The target is an immunity protein 30 domain-containing protein from Bacillota.

Target sequence: MDKKSLFEILLDSSSNDAEKDDAVIELGINFQDEETVDFLIKVSNDSNFDEMIVASCGESLGQIWLRTQRIDYEKLTCLRGIALSEALSLIKAKRPDWYKTYLDLYPKS

Starting antibody Fv, numbered sequentially along each chain: VH: QVQLVQSGAEVKKPGASVKVSCKASGYRFIIPNIHWVRQAPGQGLEWMGYISPLNGETKYNEKFKGKATMTSDTSASTAYMELSSLRSDDTAVYYCARLKPYMIALAYWGQGTTVTVSS VL: DIVMTQSPSTLSASVGDRVTITCKASQSILSMLAWYQQKPGKAPKLLISDASTLQSGVPSRFSGSGSGTEFTLTISSLQPDDFATYFCQQYFSDPWTFGQGTKLEIK

Backbone model:
């Protein structure tokens, strides 16, 4: 399914949560461009999305950054709550150097 | 406390260039992107883009590609924006700003730099 | 580009009045909207993010609501310090765009 169709599933109020979650997961597997990253961040910050979809956004973002071997620390700190926790959990497990850098740049609040 | 202090007002002739500075203090400069926003007389605010001091990467509003060049100097905790081939419609106040961690909103702003282009 | 249209462009009101400023997006921006206050000669000040999240140090008489394409900023009882220009801003899509502003003047 192409990127725009996946975005449309997420923006369509008639899509159920399972369809939305699947779209988030597919975005994380098949796309890595800035538009996809920014869209996942937007979804994760919108209070109208179910917590499981928001968690999947964090996971998908972590997978994208790990696959591209390139992390954007400011975009990481645009996440919060469970999306941030899921992304950080992946980063800590797979790139502990990135996790250490995050902690050094953003000491405990 | 977070502070962004910008360079002083500039008066330039058409065709010249200008480099506006934005000096940061009260936080680790390399962490947040520095965004630039302009406000022309009688017009609203326009987002121009940002620079990452961490790695030098930039994002430009397409409207300002070729007009604006954003750079930073980590050793001076300073971001710069250079405007080239100035025209009278480049007359504006130019602000630097940054996000607050864990939200997507420009929470910290410089005081602004007035650039006036007149013949 | 997403066009942000504010109404009214100018609003005259008295201290103690309840005022509402509206902001309309040309397409859905979900809840990714900020409100700023700007006084003459000063930088914008962030009041509200995420359509309704009040920033620390901003008086509770300010509130925001809305999602999708229509948003409001409400000041429940105007104070002398509130006479300023107010801007909405979307951060849903590149480029980020601002409304044209609403100037709130003393009647």
């Amino acid at each position: 399914m192409d990127k725009k169709s996946l975005f449309e599933i997420l923006l369509d109020s008639s899509s159920n949560d399972a369809e939305k979650d699947d779209a988030v997961i597919e975005l994380g597997i098949n796309f890595q461009d800035e538009e996809t990253v920014d869209f996942l961040i937007k979804v994760s910050n919108d209070s109208n999305f179910d917590e499981m979809i928001v968690a999947s956004c964090g996971e998908s973002l972590g997978q994208i950054w790990l696959r591209t071997q390139r992390i954007d620390y400011e975009k990481l700190t645009c996440l919060r709550g469970i999306a941030l926790s899921e992304a950080l959990s992946l980063i800590k497990a797979k790139r502990p150097d990135w996790y250490k850098t995050y902690l050094d740049l953003y000491p405990k609040s | 406390q977070v502070q962004l202090v910008q360079s002083g007002a500039e008066v330039k002739k058409p065709g010249a260039s200008v480099k506006v500075s934005c000096k940061a203090s009260g936080y680790r400069f390399i962490i947040p992107n520095i965004h630039w926003v302009r406000q022309a007389p009688g017009q609203g605010l326009e987002w121009m883009g940002y620079i990452s001091p961490l790695n030098g990467e930039t994002k430009y509003n397409e409207k300002f590609k070729g007009k604006a060049t954003m750079t930073s100097d980590t050793s001076a905790s300073t971001a710069y924006m250079e405007l080239s081939s100035l025209r009278s419609d480049d007359t504006a106040v130019y602000y630097c700003a940054r996000l607050k961690p864990y939200m997507i909103a420009l929470a910290y702003w410089g005081q602004g730099t007035t650039v006036t282009v007149s013949s | 580009d997403i066009v942000m249209t504010q109404s009214p462009s100018t609003l005259s009101a008295s201290v103690g009045d309840r005022v509402t400023i509206t902001c309309k997006a040309s397409q859905s921006i979900l809840s990714m909207l900020a409100w700023y206050q700007q006084k003459p000669g000063k930088a914008p000040k962030l009041l509200i993010s995420d359509a309704s999240t009040l920033q620390s140090g901003v008086p509770s008489r300010f509130s925001g609501s809305g999602s999708g394409t229509e948003f409001t900023l409400t000041i429940s009882s105007l104070q002398p310090d509130d006479f300023a220009t107010y801007f909405c801003q979307q951060y849903f899509s590149d480029p980020w765009t601002f409304g044209q502003g609403t100037k709130l003047e003393i009647k």

All structures and binding effects described here are computed, not measured.

## Variant 1: VL S31T

VL S31T merits a look because it is predicted to impair binding. In the parent sequence, the best design at any given stage, Ser31 of CDR-L1 hydrogen-bonds through its backbone to target Asp46. Threonine keeps the hydroxyl but branches close to the backbone, which may disturb the loop. The variant cannot be placed reliably on the target, so this remains an inference, and serine stays.

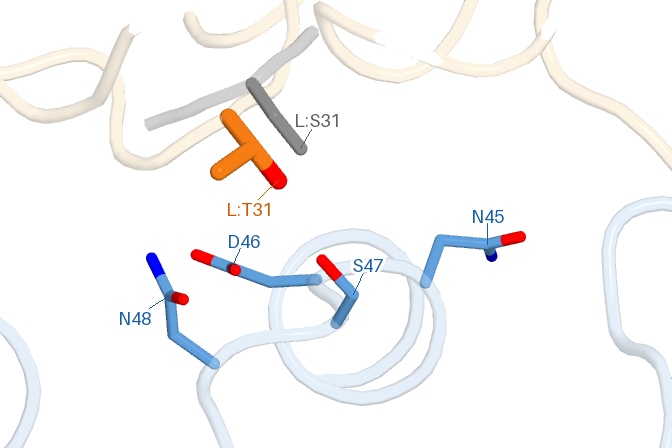
VL S31T beside target Asn45, Asp46, Ser47 and Asn48, with the old side chain gray, the new one orange and target residues blue. Only one of the repeated predictions is pictured each time, with dashes for its possible hydrogen bonds; the text goes by what most predictions agree on, which may be fewer bonds.

## Variant 2: VH Y102T

The VH Y102T variant is expected to bind less avidly than the parent sequence. Tyr102 of CDR-H3 rests against target Thr77 and Leu84, pairs its backbone with that of Thr77, and hydrogen-bonds to the target's own Tyr102. Threonine is probably too short to reproduce the side-chain contacts, although its position is uncertain. The substitution is dropped.

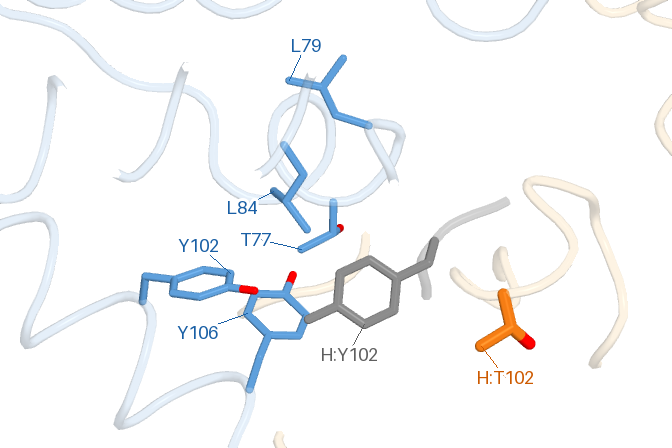
VH Y102T laid onto the parent's pose, near target Thr77, Leu84 and Tyr102.

## Variant 3: VH I104Y, VL L30P/S31Y

The predicted result of VH I104Y with VL L30P/S31Y is poorer binding. In the parent, VH Ile104 packs against target Ile41, Asn45 and Cys78, while VL Leu30 lies against target Leu11, Asp46 and Phe49. The tyrosines add bulk, and proline could distort CDR-L1 where VL Ser31 bonds to the target. No dependable complex emerges, the effects cannot be separated, and none of the substitutions is kept.

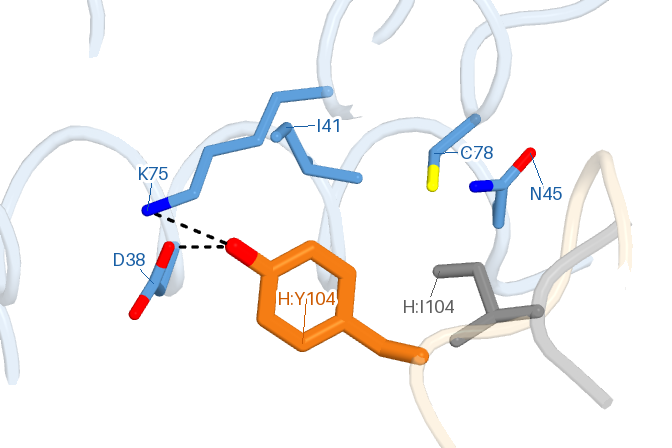
VH I104Y among target Ile41, Asn45 and Cys78.

## Variant 4: VH P32D

In this model, VH P32D appears to leave the antibody worse at binding. Pro32 of CDR-H1 only grazes target Glu74. Aspartate would bring a negative charge toward that carboxylate, so repulsion is a plausible cause, though the new geometry is unresolved. The parent sequence stands.

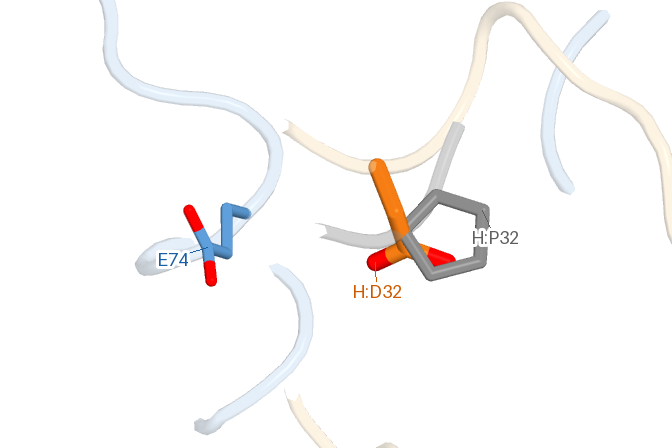
VH P32D next to target Glu74.

## Variant 5: VH Y102R

If VH Y102R is made, the parent sequence is predicted to remain the better binder. A flexible, charged chain replaces the flat ring that lies on target Thr77 and Leu84. With no trustworthy pose, nothing shows that arginine finds compensating contacts, and it is not adopted.

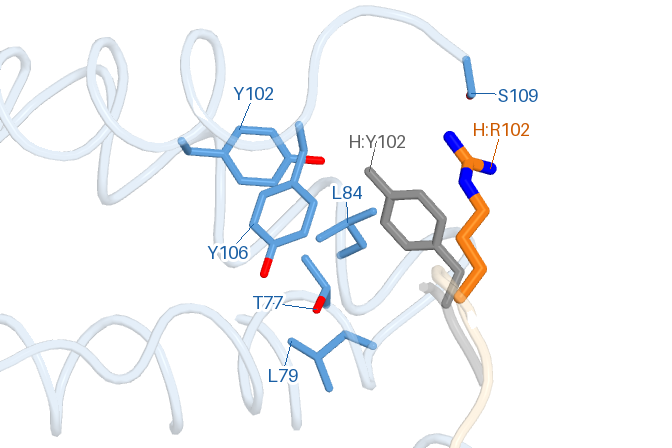
VH Y102R superimposed on the parent's pose, with target Thr77, Leu84, Tyr102 and Tyr106.

## Variant 6: VH N33D

VH N33D deserves attention because it weakens predicted binding. Asn33 of CDR-H1 sits against target Glu74 and hydrogen-bonds to it through both backbone and side chain. Aspartate has nearly the same shape but exchanges a donor amide for a negative charge, probably a poor partner for glutamate. Its contacts cannot be assigned, and asparagine is retained.

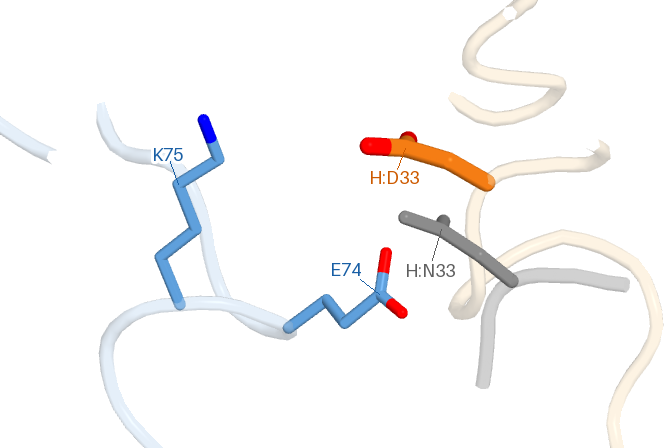
VH N33D beside target Glu74 and Lys75.

## Variant 7: VH I104F

The VH I104F variant is predicted to bind less tightly than the parent sequence. Ile104 of CDR-H3 fits against target Ile41, Asn45 and Cys78. Phenylalanine is also hydrophobic, so the loss suggests that size and shape matter here, although the model gives no firm placement for the ring. Isoleucine stays.

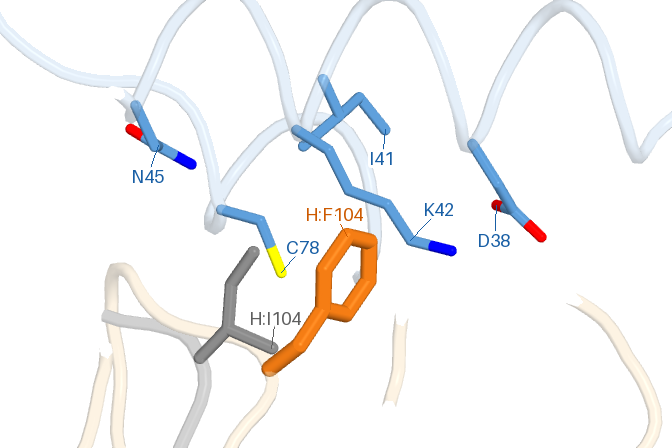
VH I104F with target Ile41, Lys42, Asn45 and Cys78.

## Variant 8: VH Y102H

The computed verdict on VH Y102H is poorer binding. Histidine keeps a ring but is smaller and more polar than tyrosine, and may reproduce neither the packing against target Leu84 nor the hydrogen bond to target Tyr102. Its binding mode is uncertain, and the parent is unchanged.

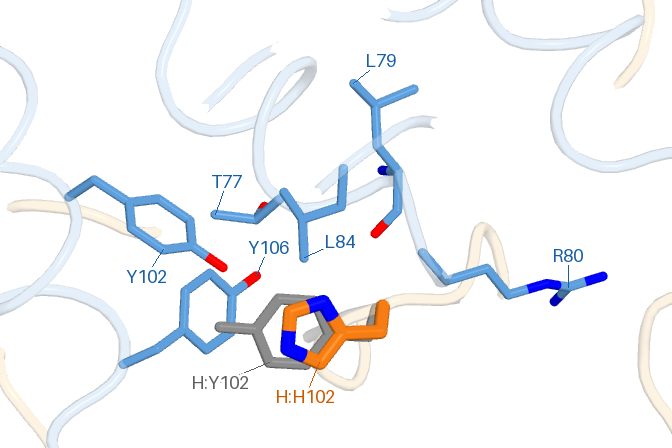
VH Y102H near target Thr77, Arg80, Leu84 and Tyr102.

## Variant 9: VL D50Y

As modelled, VL D50Y makes the antibody a weaker binder. Asp50 of CDR-L2 forms a salt bridge with target Arg80, which neutral tyrosine cannot do. Losing that charge pair is the simplest explanation in the absence of a reliable structure. Aspartate is kept.

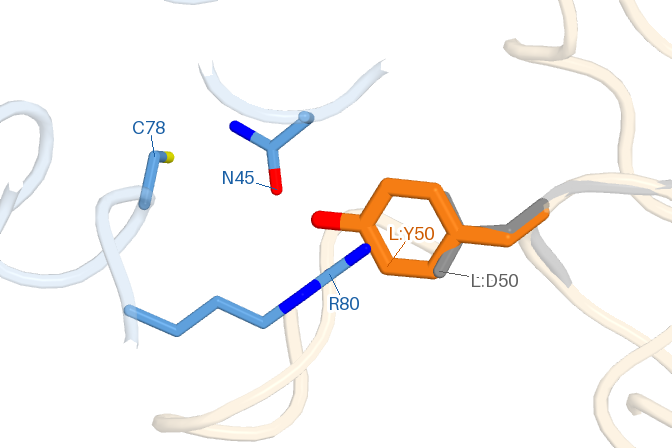
VL D50Y laid onto the parent's pose, beside target Asn45, Cys78 and Arg80.

## Variant 10: VH N33G/Y102R, VL L30V

If VH N33G/Y102R and VL L30V are introduced, the parent sequence is expected to be the better binder. Glycine removes the amide that bonds to target Glu74, valine shortens the side chain reaching target Leu11 and Phe49, and the arginine is already unfavorable alone. Any of these could contribute, since the complex is poorly defined, and all are set aside.

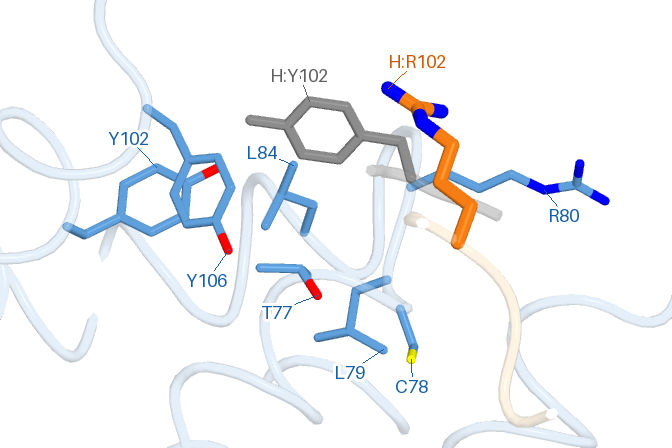
VH Y102R among target Thr77, Arg80, Leu84 and Tyr102.

## Variant 11: VH L99N/Y102F, VL D94G

VH L99N/Y102F with VL D94G is worth examining because it is predicted to impair binding. In the parent, Leu99 of CDR-H3 brushes target Glu74 and Cys78, and Asp94 of CDR-L3 lies near the like-charged target Asp38. Glycine should relieve that repulsion, but phenylalanine lacks the hydroxyl for bonding to target Tyr102, and asparagine makes VH position 99 polar. Without a clear pose the cause stays open, and the parent is retained.

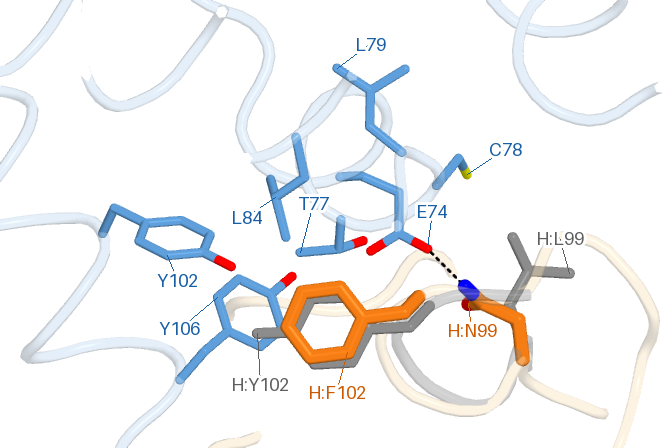
VH L99N/Y102F with target Glu74, Thr77, Cys78, Leu84 and Tyr102.

## Variant 12: VH L99F/I104L, VL S31R

The variant combining VH L99F/I104L and VL S31R is expected to bind less avidly than the parent sequence. Both VH substitutions reshape side chains near target Cys78, while the VL substitution brings a positive charge toward target Asp46. The model settles on no convincing arrangement, so the contacts do not identify the cause. The set is discarded.

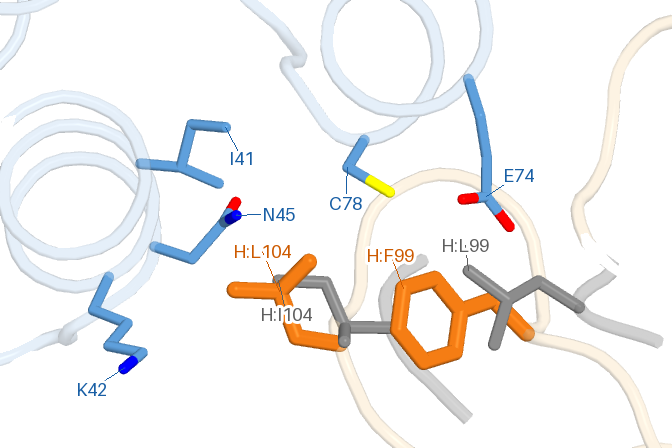
VH L99F/I104L near target Ile41, Asn45, Glu74 and Cys78.

## Variant 13: VH N33Y/K59T/P101N

The net prediction for VH N33Y/K59T/P101N is poorer binding. It removes the VH Asn33 amide from target Glu74, and the charge with which Lys59 of CDR-H2 pairs with target Glu34. VH Pro101 makes only glancing contact with target Thr77, but replacing it may loosen CDR-H3. The new contacts are undetermined, and the parent stands.

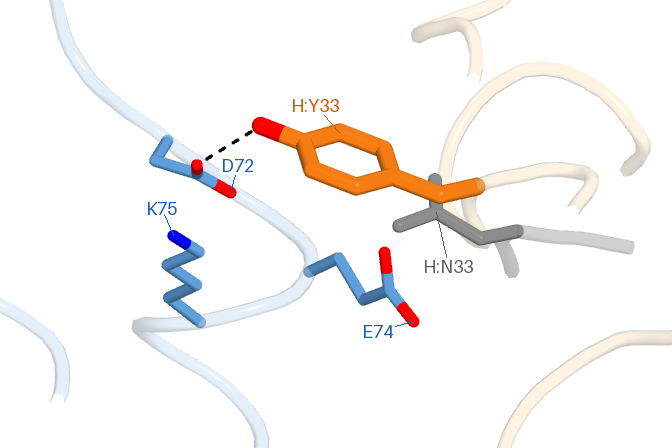
VH N33Y beside target Asp72, Glu74 and Lys75.

## Variant 14: VH I31G

In this model, VH I31G appears to leave the antibody far better at binding. Ile31 of CDR-H1 packs against target Leu105 and Tyr106, whereas glycine gives up that packing and hydrogen-bonds to Tyr106 through its backbone. Elsewhere, VH His35 gains a hydrogen bond to target Glu74 and VH Pro101 settles against target Tyr106, although VL Ser31 loses its bond to target Asp46.

A reasonable inference is that the branched side chain holds the loop away from a better fit. A residue can touch the target and still cost more than it contributes. This variant becomes the parent sequence.

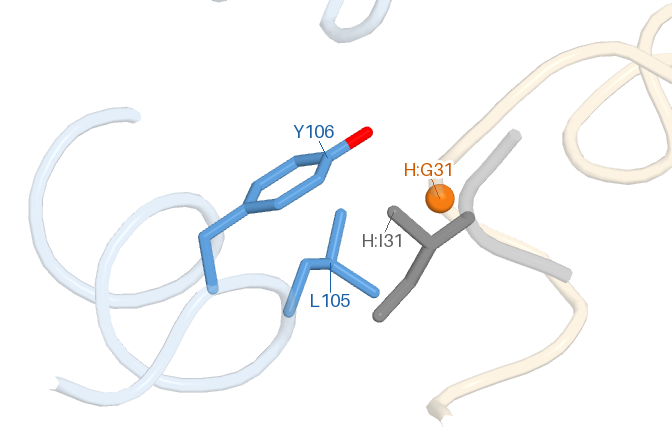
VH I31G beside target Leu105 and Tyr106.

## Variant 15: VH L99K/Y102G, VL S31R

If VH L99K/Y102G and VL S31R are made, the parent sequence is predicted to be outperformed. Where VH Leu99 packs only against target Glu74, lysine also lies along Thr77 and Cys78 and hydrogen-bonds to the Thr77 backbone. VH Gly102 loses the ring's contacts but keeps the backbone pairing with target Thr77 and adds a backbone bond to target Arg80. VL Ser31 scarcely reaches target Asp46, whereas arginine forms a salt bridge and a backbone bond with it, packs against it and Asn48, and hydrogen-bonds to Ser47.

Neighboring contacts shift too. VH Arg28, Pro32 and Ile104 gain packing against target Pro107, Tyr106 and Ile41, respectively. VH Ile30 leaves target Leu105, and the side chains of VH Asn33 and His35 lose their bonds to target Glu74.

The added positive charges plausibly suit the acidic surface around target Asp46 and Glu74, but no single substitution can take the credit. Indeed, VL S31R also appears, with different partners, in the unfavorable variant 12. All three substitutions are carried forward.

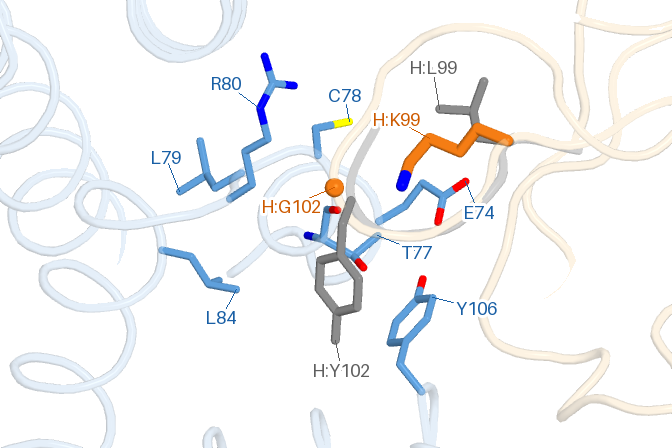
VH L99K/Y102G with target Glu74, Thr77, Cys78 and Arg80.

## Variant 16: VH P32F

VH P32F merits a look because it is predicted to improve binding. Both proline and phenylalanine pack against target Tyr106, but the aromatic ring offers a broader surface and lifts proline's constraint on the backbone. VH Ile30 regains target Leu105, VH Asn33 recovers its side-chain bond to target Glu74, and VH Lys99 bonds to the side chain of target Thr77, while VH Arg28 loses target Pro107. These shifts suggest a better seated CDR-H1, and the substitution joins the parent sequence.

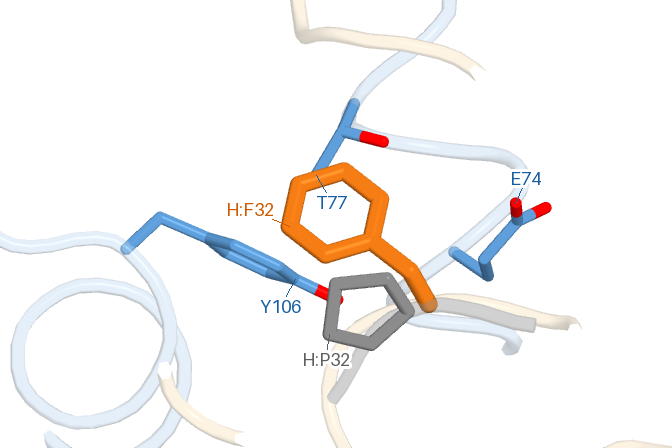
VH P32F among target Glu74, Thr77 and Tyr106.

## Variant 17: VH G31V/I104M, VL R31S

The variant combining VH G31V/I104M and VL R31S is expected to bind far less avidly than the parent sequence. VH Val31 keeps the backbone bond to target Tyr106 and packs against Leu105 and Tyr106, much as isoleucine does there. VH Met104 retains target Cys78 but loses Ile41 and Lys42. VL Ser31 still hydrogen-bonds to target Asp46, without the salt bridge or the contacts with Ser47 and Asn48.

In addition, VH Asn33 loses its hydrogen bonds to target Glu74, and VH Ile30 parts from target Leu105. A branched residue at VH position 31 may again displace the loop, though its share of the loss is not isolated. The parent is kept.

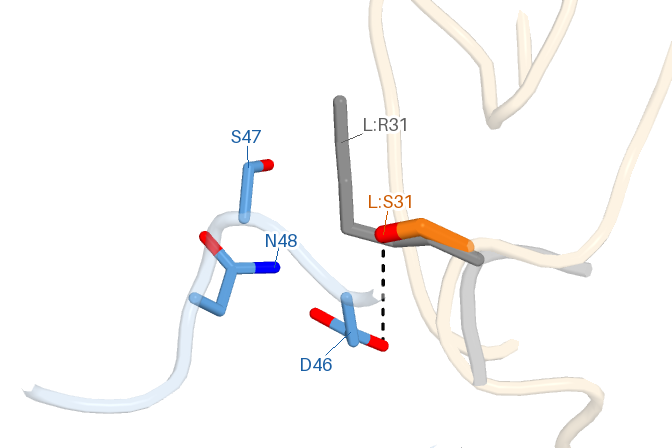
VL R31S beside target Asp46, Ser47 and Asn48.

## Variant 18: VL D50P

The predicted result of VL D50P is poorer binding. The salt bridge to target Arg80 disappears, and proline only skims Arg80 and Asn45. VH Ile104 gains packing against target Asn45, apparently too little to compensate. Together with VL D50Y, this points to the value of a negative charge here, and aspartate stays.

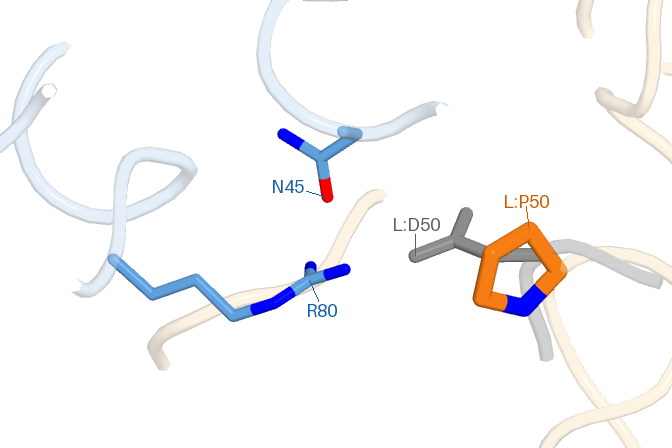
VL D50P near target Asn45 and Arg80.

## What the predictions favor

The best design overall is variant 16, which carries VH I31G/P32F/L99K/Y102G and VL S31R. Its interface is modelled with confidence, and it is predicted to bind far better than the starting antibody.

Final sequence: VH: QVQLVQSGAEVKKPGASVKVSCKASGYRFIGFNIHWVRQAPGQGLEWMGYISPLNGETKYNEKFKGKATMTSDTSASTAYMELSSLRSDDTAVYYCARKKPGMIALAYWGQGTTVTVSS VL: DIVMTQSPSTLSASVGDRVTITCKASQSILRMLAWYQQKPGKAPKLLISDASTLQSGVPSRFSGSGSGTEFTLTISSLQPDDFATYFCQQYFSDPWTFGQGTKLEIK

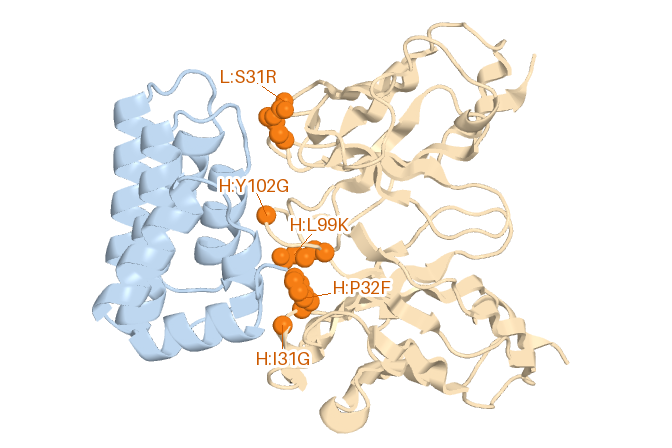
The whole final complex, with the target pale blue, the binder pale orange and the side chains that differ from the start as orange spheres.

In CDR-H1, the predictions favor glycine at VH 31 and an aromatic ring at VH 32, both engaging target Tyr106, followed by an amide at VH 33 for target Glu74. VH Arg28 and Ile30 extend this surface onto target Asp104 and Leu105. In CDR-H3, they favor isoleucine at VH 104 against target Ile41, Lys42 and Cys78. Lysine at VH 99 and glycine at VH 102 engage target Thr77, and are supported only as a set with arginine at VL 31.

Complementary charges accompany these contacts: VL Arg31 with target Asp46, VL Asp50 with target Arg80, and VH Lys59 with target Glu34. The hydrophobic VL Leu30 and Phe92 together cover target Leu11, Phe39 and Phe49.

The predictions disfavor acidic residues facing target Glu74, side chains that branch next to the backbone at position 31 of either chain, an aromatic ring at VH 104, and loss of the carboxylate at VL 50. At VH 102, threonine, arginine and histidine are each predicted to be poorer choices than tyrosine.